Scientist: The target is a peptidase A2 domain-containing protein from a Candidatus Aenigmatarchaeota archaeon: MEIVKKAKISVNGKSEEIEAVIDTGADRTMVEEDILLRIGAIHMGNWKVQSMGEFKDVKPVYGVMIEVDGIGFPLTVFGGKKNLIGHDFLQLGKAIINEETGELKLTKSWIEM

The starting nanobody is: EVQLVESGGGLVQPGGSLRLSCAASGFTISNYLMAWFRQAPGKEREFVAESFLGVVINYGASVVGRFTMSRDDSKNTVYLQMNSLRAEDTAVYYCAAQQGFTTGPATPYWGQGTLVTVSS

Folding the sequences together gives this model.
């Protein structure tokens, strides 16, 4: 089952809304690099990806704010070719997925003061 | 004004351990995404670990299982416990702070770094 959600990605007052696939198998959230560059995200460094016991593929990482359904967190994300919300975001939001309906529910927000 | 000061770097033998500290001033770490990056000579800066709201979100693939990030809110300090150190862990280690709201500075805050050398 594929779950797609609207997300707001922002840096320093600039934002874009994207549609992202919820991917419970992905450890780190990915945002299309063109979007990251348009909102002024700063390349912070690289992530080395491990495959079959070897470190391959170096992905650029960017710090952003990601908000889904009014619930947002700061994260470092991969800059890539897809928009995926991964386990990093889902664990912060204490996500509940209803496999029968395909519904995603987030139960935690840090923006409470 | 925001300041980040790393400490705890030094020379250590392979298989050894070090604990790095990053003391923050000018803000409360609980409201920020805090991260460790490292840069070896001649290499690009590499992601090491990040934490928000007392939850460690990610570790870099090259350090997972060996490094542990933590924090002490009473001292406004984050830590990086580095175990089973290897020669490839030799680098300058940087603490970084990102603001989760749109009201912060345009770029992350960085410390000046602390050198870790893993050598026989």
């Amino acid at each position: 089952m594929e779950i797609v959600k609207k997300a707001k990605i922002s840096v320093n007052g600039k934002s874009e809304e994207i549609e992202a696939v919820i991917d419970t198998g992905a450890d780190r959230t990915m945002v299309e690099e063109d979007i990251l560059l348009r909102i002024g995200a700063i390349h912070m460094g690289n992530w080395k990806v491990q495959s079959m016991g070897e470190f391959k593929d170096v992905k650029p990482v960017y710090g952003v704010m990601i908000e889904v359904d009014g619930i947002g967190f700061p994260l470092t994300v991969f800059g890539g070719k897809k928009n995926l919300i991964g386990h990093d975001f889902l664990q912060l939001g204490k996500a509940i997925i209803n496999e029968e309906t395909g519904e995603l529910k987030l139960t935690k927000s840090w923006i409470e003061m | 004004e925001v300041q980040l000061v790393e400490s705890g770097g030094g020379l250590v033998q392979p298989g050894g351990s070090l604990r790095l500290s990053c003391a923050a001033s000018g803000f409360t770490i609980s409201n920020y995404l805090m991260a460790w990056f490292r840069q070896a000579p001649g290499k690009e800066r590499e992601f090491v670990a990040e934490s928000f709201l007392g939850v460690v979100i990610n570790y870099g693939a090259s350090v997972v299982g060996r490094f542990t990030m933590s924090r002490d809110d009473s001292k406004n300090t984050v830590y990086l416990q580095m175990n089973s150190l290897r020669a490839e862990d030799t680098a300058v280690y940087y603490c970084a702070a990102q603001q989760g709201f749109t009201t912060g500075p345009a770029t992350p805050y960085w410390g000046q770094g602390t050198l870790v050398t893993v050598s026989s």

Where do they meet?

Colleague: Numbering each chain sequentially, the binder's framework lies along target strand residues Met44 to Lys48. CDR2 covers the target's Phe73 to Thr76, Arg28, and helical Asp88, Gln91 and Leu92, while CDR3 reaches its Ile42, Met44 and Gly63. All structures and outcomes here are predictions, with no measurements behind them.

Scientist: Consider the binder mutations G100A+A106L. Do they raise, lower or preserve binding?

Colleague: They lower predicted binding sharply. In CDR3, Ala100 now rests on target Pro74, and Leu106 on target Val11 and Met65, where their predecessors made only glancing contact. Binder Glu50 loses packing against target Thr76, but the contacts hardly explain so large a decline.

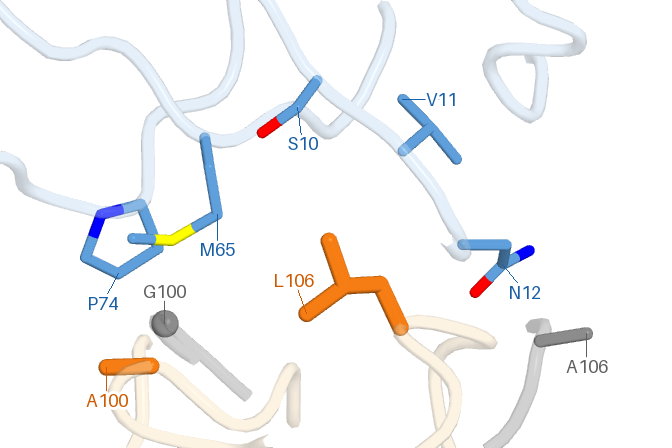
G100A+A106L near target Val11, Met65 and Pro74, with old side chains gray, new ones orange and target residues blue. Throughout, dashed lines are the polar contacts of just the one model drawn; a bond that most other predictions lack is treated as absent in the text.

Scientist: I'm tempted to drop L53F+I57Q. Would I miss a better binder?

Colleague: No, predicted binding declines steeply, and no reliable pose emerges. In the parent's CDR2, Leu53 contacts target Trp110, and Ile57 target Leu75, Asp88 and Leu92. Polar glutamine may suit those leucines poorly.

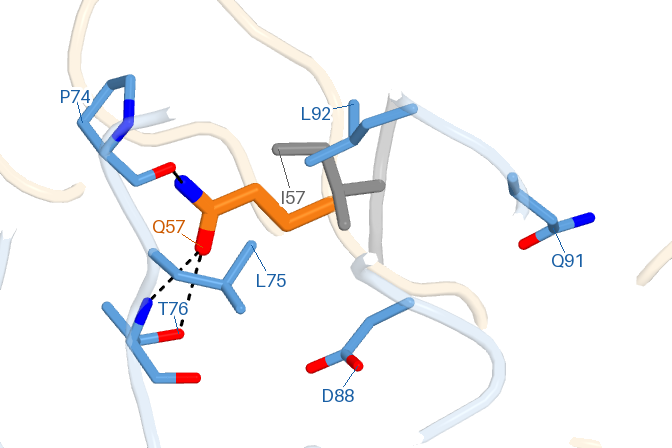
I57Q near target Leu75, Asp88 and Leu92.

Scientist: Does V55L+G100T leave affinity intact?

Colleague: No, predicted affinity drops greatly. Binder Val55 packs against target Leu92, whereas the longer leucine only grazes target Gln91, suggesting a poorer fit. Binder Thr100 gains packing on target Pro74.

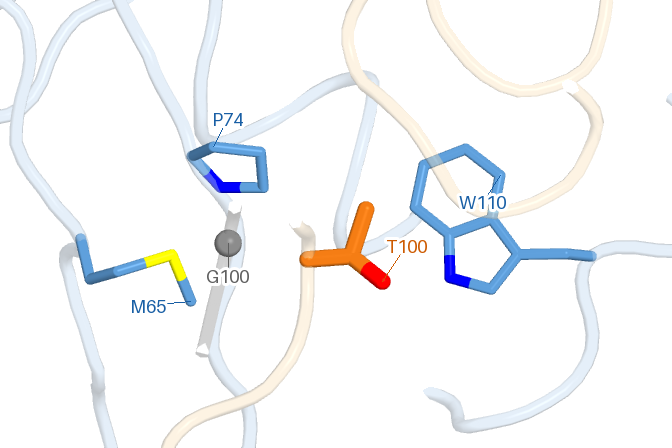
G100T near target Met65 and Pro74.

Scientist: Classify F52Y+I57L: affinity-enhancing, affinity-reducing or neutral?

Colleague: Affinity-enhancing in the prediction, so it becomes the parent. Binder Tyr52 keeps phenylalanine's contacts with target Phe73, Pro74 and Trp110 and adds Leu92. Binder Leu57 gives up target Leu75 and a backbone hydrogen bond to Gln91, packing along Asp88, Gln91 and Leu92, while binder Asn58 gains a hydrogen bond to that aspartate. Together, the mutations may seat CDR2 better against the helix.

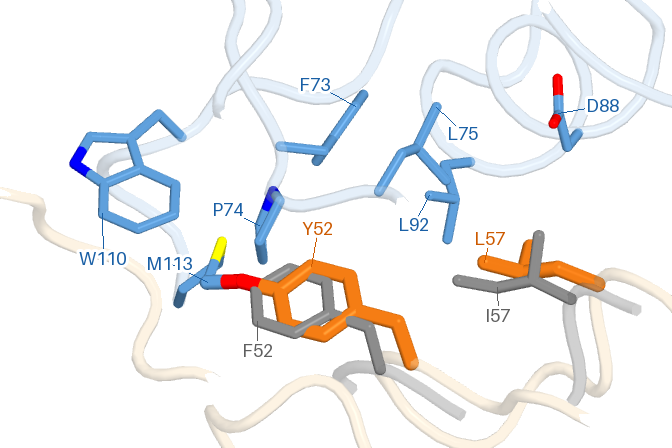
F52Y+I57L near target Phe73, Pro74, Asp88 and Leu92.

Scientist: Does G100A+P108N bring stronger binding than this parent's?

Colleague: No, modelled binding weakens greatly, and the pose is uncertain. The parent's Pro108 lies against target Ile42 and Met44, a greasy patch that probably suits asparagine less.

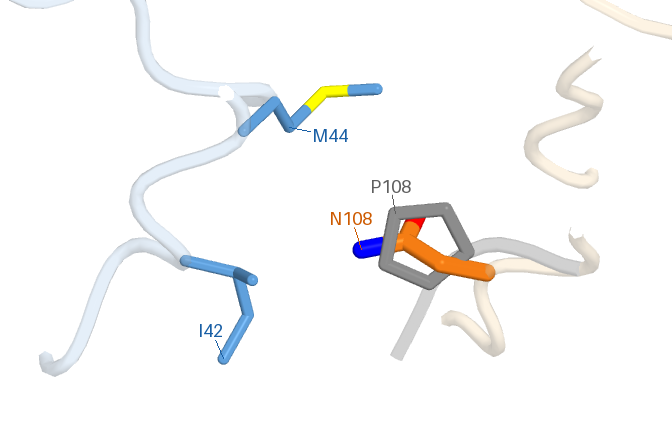
P108N overlaid on the parent's pose near target Ile42 and Met44.

Scientist: Consider Q98L+T107E. Does binding rise, fall or hold?

Colleague: It is predicted to rise, and both mutations are carried forward. In CDR3, Gln98 packs only against target Gly63, while Leu98 also reaches target Met44, plausibly a better hydrophobic match. Binder position 107 merely brushes target Ile42 either way. Binder Glu44 also gains a backbone hydrogen bond to target Lys48.

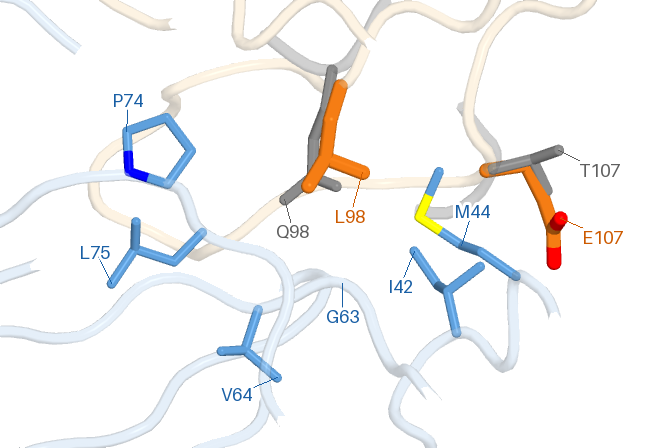
Q98L+T107E near target Ile42, Met44 and Gly63.

Scientist: Would dropping Y52F+L98Q mean missing a better binder?

Colleague: No, expected binding falls sharply. Binder Phe52 loses tyrosine's packing on target Phe73, Pro74 and Leu92, and binder Gln98 holds no lasting contact. Reverting both together leaves their separate contributions unknown.

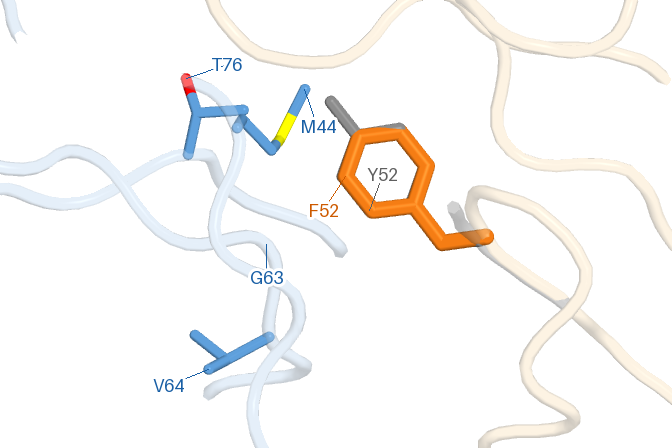
Y52F near target Val64 and Thr76.

Scientist: Does L33I+L53F leave affinity intact?

Colleague: No, computed affinity drops steeply. CDR1's Ile33 retains target Pro74 and Leu75, and binder Phe53 gains target Trp110. However, binder Phe47 loses target Val61, and binder Glu50 its bond to the target's Thr76 backbone. The new shapes may disturb neighboring contacts.

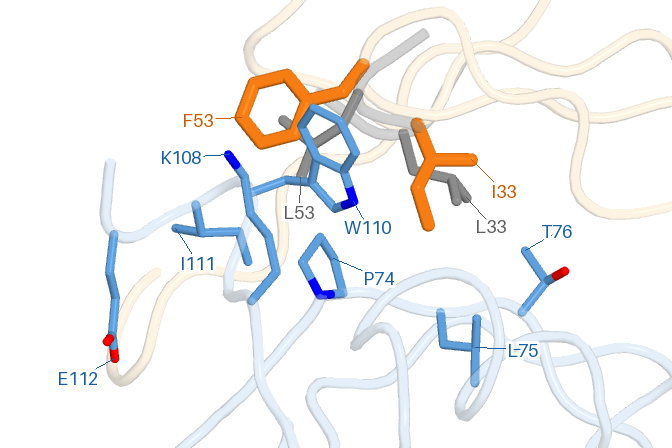
L33I+L53F near target Pro74, Leu75 and Trp110.

Scientist: How would you classify E50D+P105I?

Colleague: About neutral, by prediction, so the parent stays. The shorter binder Asp50 keeps a hydrogen bond to target Thr76 but loses the salt bridge to target Arg28. Binder Ile105 adds target Val11, Gly63 and Pro74 to proline's packing on Val64 and Met65. Gain and loss may cancel.

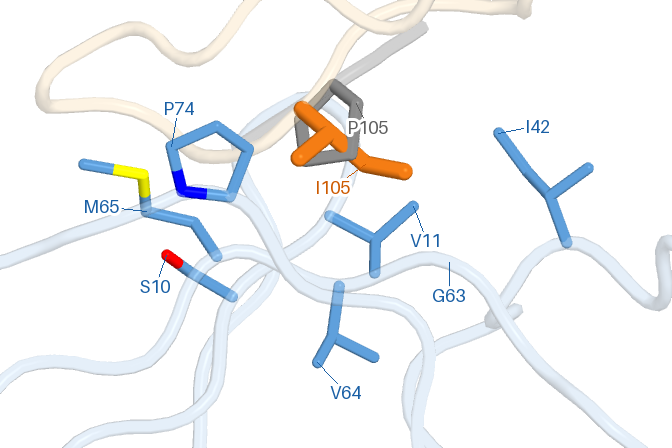
P105I near target Val11, Val64, Met65 and Pro74.

Scientist: Does L33I+L57H bind more strongly than the parent?

Colleague: No, predicted binding is far weaker. Binder Ile33 loses target Leu75, and binder His57 abandons leucine's contacts with the target helix, perhaps being too polar or differently shaped. As in the earlier L33I round, binder Phe47 and Glu50 each lose a contact.

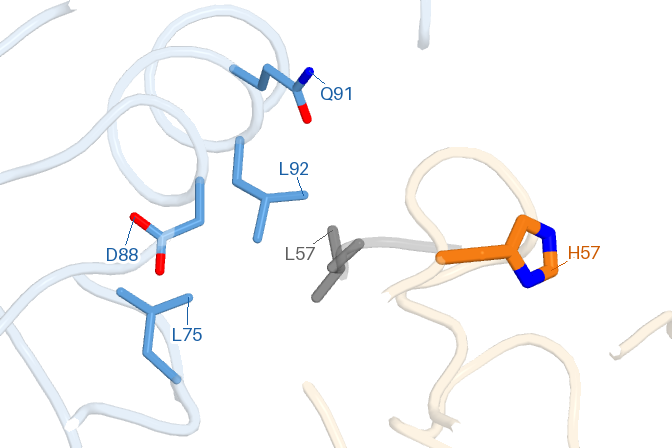
L57H near target Asp88, Gln91 and Leu92.

Scientist: Consider E50S+P105N. What happens to binding?

Colleague: Predicted binding falls greatly, and the pose changes. Binder Ser50 meets target Pro74 instead of Arg28 and Thr76, while binder Asn105 exchanges target Asn12, Val64 and Met65 for a hydrogen bond to Asp27. Both anchors appear to be gone.

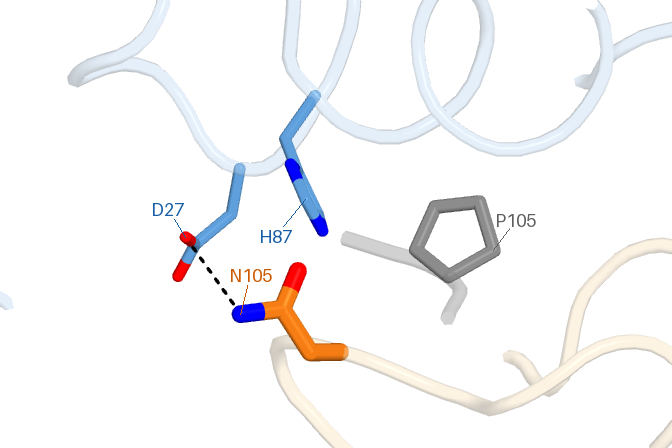
P105N near target Asp27 and His87.

Scientist: I'm tempted to skip G100N+G104R. Would I miss an improvement?

Colleague: No, modelled binding declines. Binder Asn100 gains packing on target Met65, but binder Arg104 only skims target Asn12. Binder Thr103 loses its backbone hydrogen bonds to target Asn12 and Gly13. The glycines may permit a loop shape that larger residues resist.

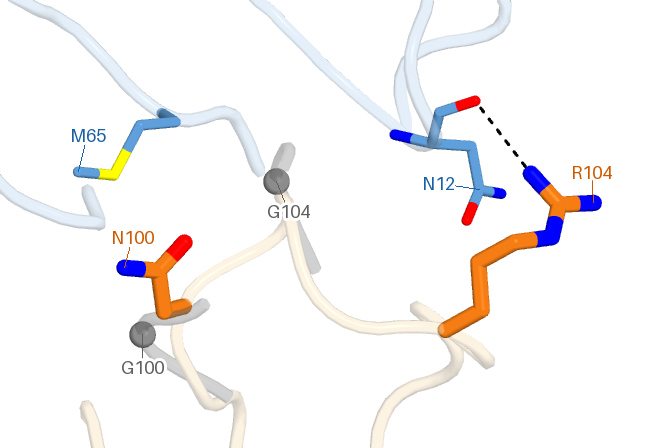
G100N+G104R near target Asn12 and Met65.

Scientist: Does affinity stay intact with L57M+T103S?

Colleague: No, predicted affinity drops. Binder Met57 fails to hold the target helix, and binder Ser103 loses threonine's backbone pairing with target Asn12 and Gly13. Both swaps keep similar chemistry but remove branching, so shape may matter.

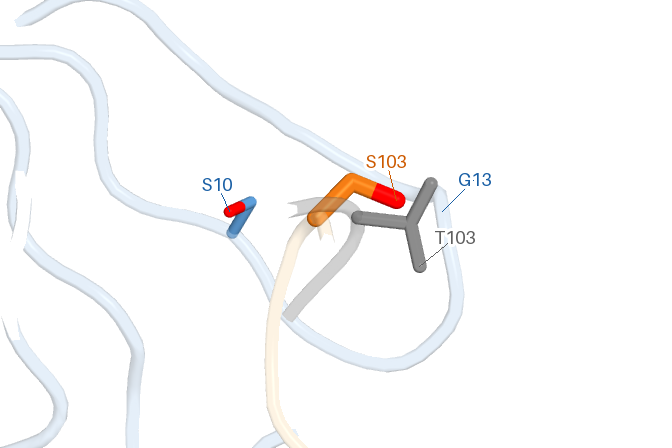
T103S near target Ser10 and Gly13.

Scientist: Classify T102F+G104E: enhancing, reducing or neutral?

Colleague: Affinity-reducing, as computed. Both CDR3 positions remain at the fringe of the target, while binder Leu98 loses target Gly63 and binder Ala61 loses target Val49. The extra bulk seems to buy little.

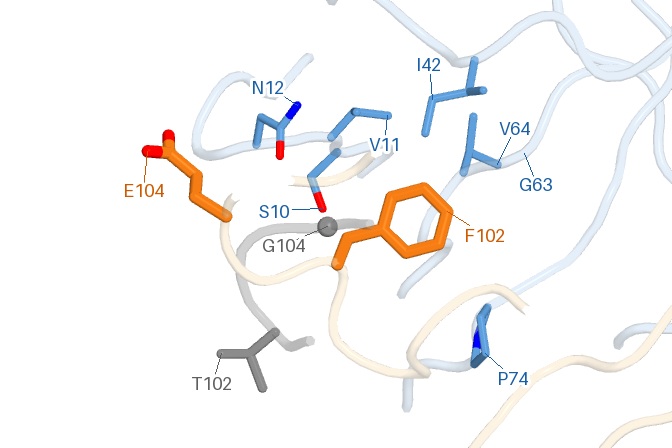
T102F+G104E near target Ser10 and Asn12.

Scientist: Does G104L+P108F strengthen binding over the parent?

Colleague: No, expected binding weakens. Binder Phe108 contacts target Ile42 and Met44 just as proline does. Binder Leu104 finds no stable partner, and neighboring Thr103 loses its backbone pairing, again suggesting a disturbed loop.

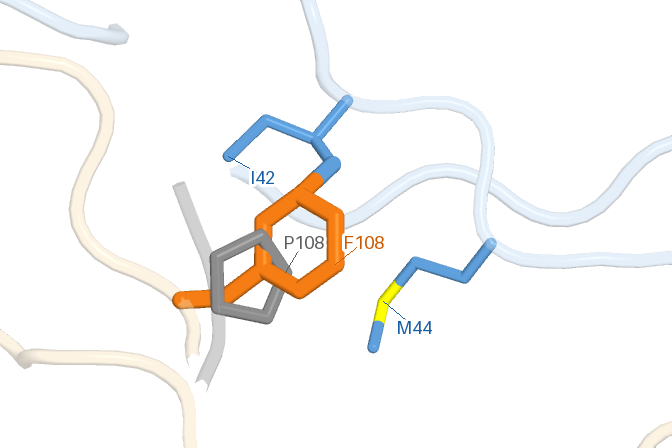
P108F near target Ile42 and Met44.

Scientist: Consider L57P+L98H. Does it raise, lower or preserve binding?

Colleague: It lowers predicted binding substantially. Binder Pro57 loses the target helix, perhaps by constraining CDR2's backbone. Binder His98 hydrogen-bonds to the backbone of target Gly63 but gives up leucine's hydrophobic contact with target Met44.

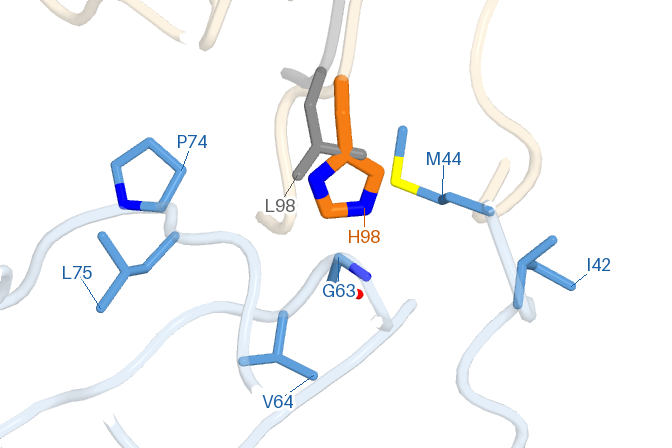
L98H near target Met44 and Gly63.

Scientist: Would leaving out F101Y+G104R cost me a better binder?

Colleague: No, computed binding declines. Binder Tyr101 reaches target Trp110, whereas phenylalanine only brushes target Met65. But binder Arg104 has no consistent contact, and adjacent Thr103 loses its bond to target Asn12, possibly outweighing that gain.

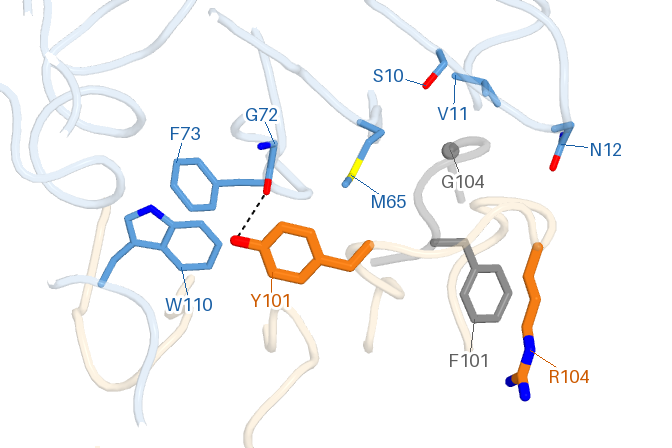
F101Y+G104R near target Asn12, Met65 and Trp110.

Scientist: Does G104I+A106L leave affinity intact?

Colleague: No, modelled affinity drops. Binder Leu106 gains packing on target Val11, Val64 and Met65 and a backbone hydrogen bond to Asn12. Yet binder Ile104 is unengaged, and binder Thr103 and Pro105 lose their backbone pairing, which the new contacts apparently cannot replace.

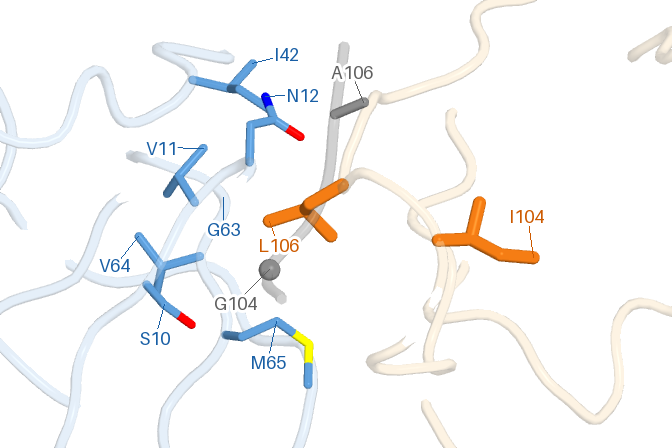
G104I+A106L near target Val11, Asn12, Val64 and Met65.

Scientist: How does E50Q+A106F classify?

Colleague: Strongly affinity-reducing in the prediction, with an altered pose. Binder Gln50 lies on target Pro74 instead of bonding to Arg28 and Thr76, and binder Phe106 settles on nothing. Losing the charge without compensating packing may be responsible.

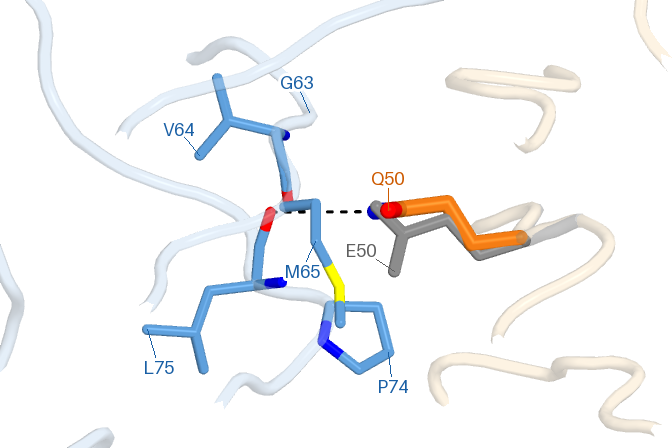
E50Q near target Pro74 and Leu75.

Scientist: Which design comes out best?

Colleague: F52Y+I57L+Q98L+T107E, predicted to bind far better than the start, with a confidently modelled interface: EVQLVESGGGLVQPGGSLRLSCAASGFTISNYLMAWFRQAPGKEREFVAESYLGVVLNYGASVVGRFTMSRDDSKNTVYLQMNSLRAEDTAVYYCAALQGFTTGPAEPYWGQGTLVTVSS

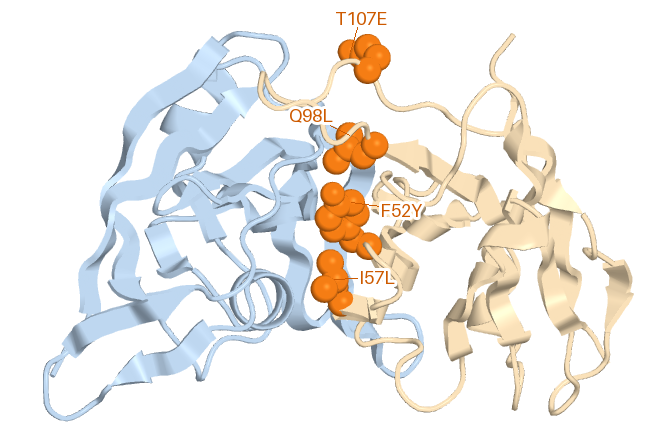
The final complex, with the target pale blue, the binder pale orange and F52Y+I57L+Q98L+T107E as orange spheres.

Scientist: What does this target want from a binder?

Colleague: The predictions favor well-fitted hydrophobic side chains: binder Tyr52 on target Phe73, Pro74 and Leu92; binder Val55 and Leu57 on the helix; binder Leu33 on target Pro74 and Leu75; and binder Leu98 and Pro108 around target Met44. The framework's Phe37 and Trp110 also cover that methionine, while its Arg45 and Phe47 pair backbones with target Asn46.

They also favor an acid at binder position 50, where glutamate reaches target Arg28 and Thr76, and a CDR3 with Thr103, Gly104 and a nonpolar residue at 105, pairing with target Asn12 and Gly13.

They disfavor replacing binder Gly100 or Gly104, neutralizing position 50, or putting polar residues at 57 or 98. Since mutations come in pairs, each single-position preference is an inference. Above all, they discourage bulk that adds packing at the expense of existing backbone hydrogen bonds.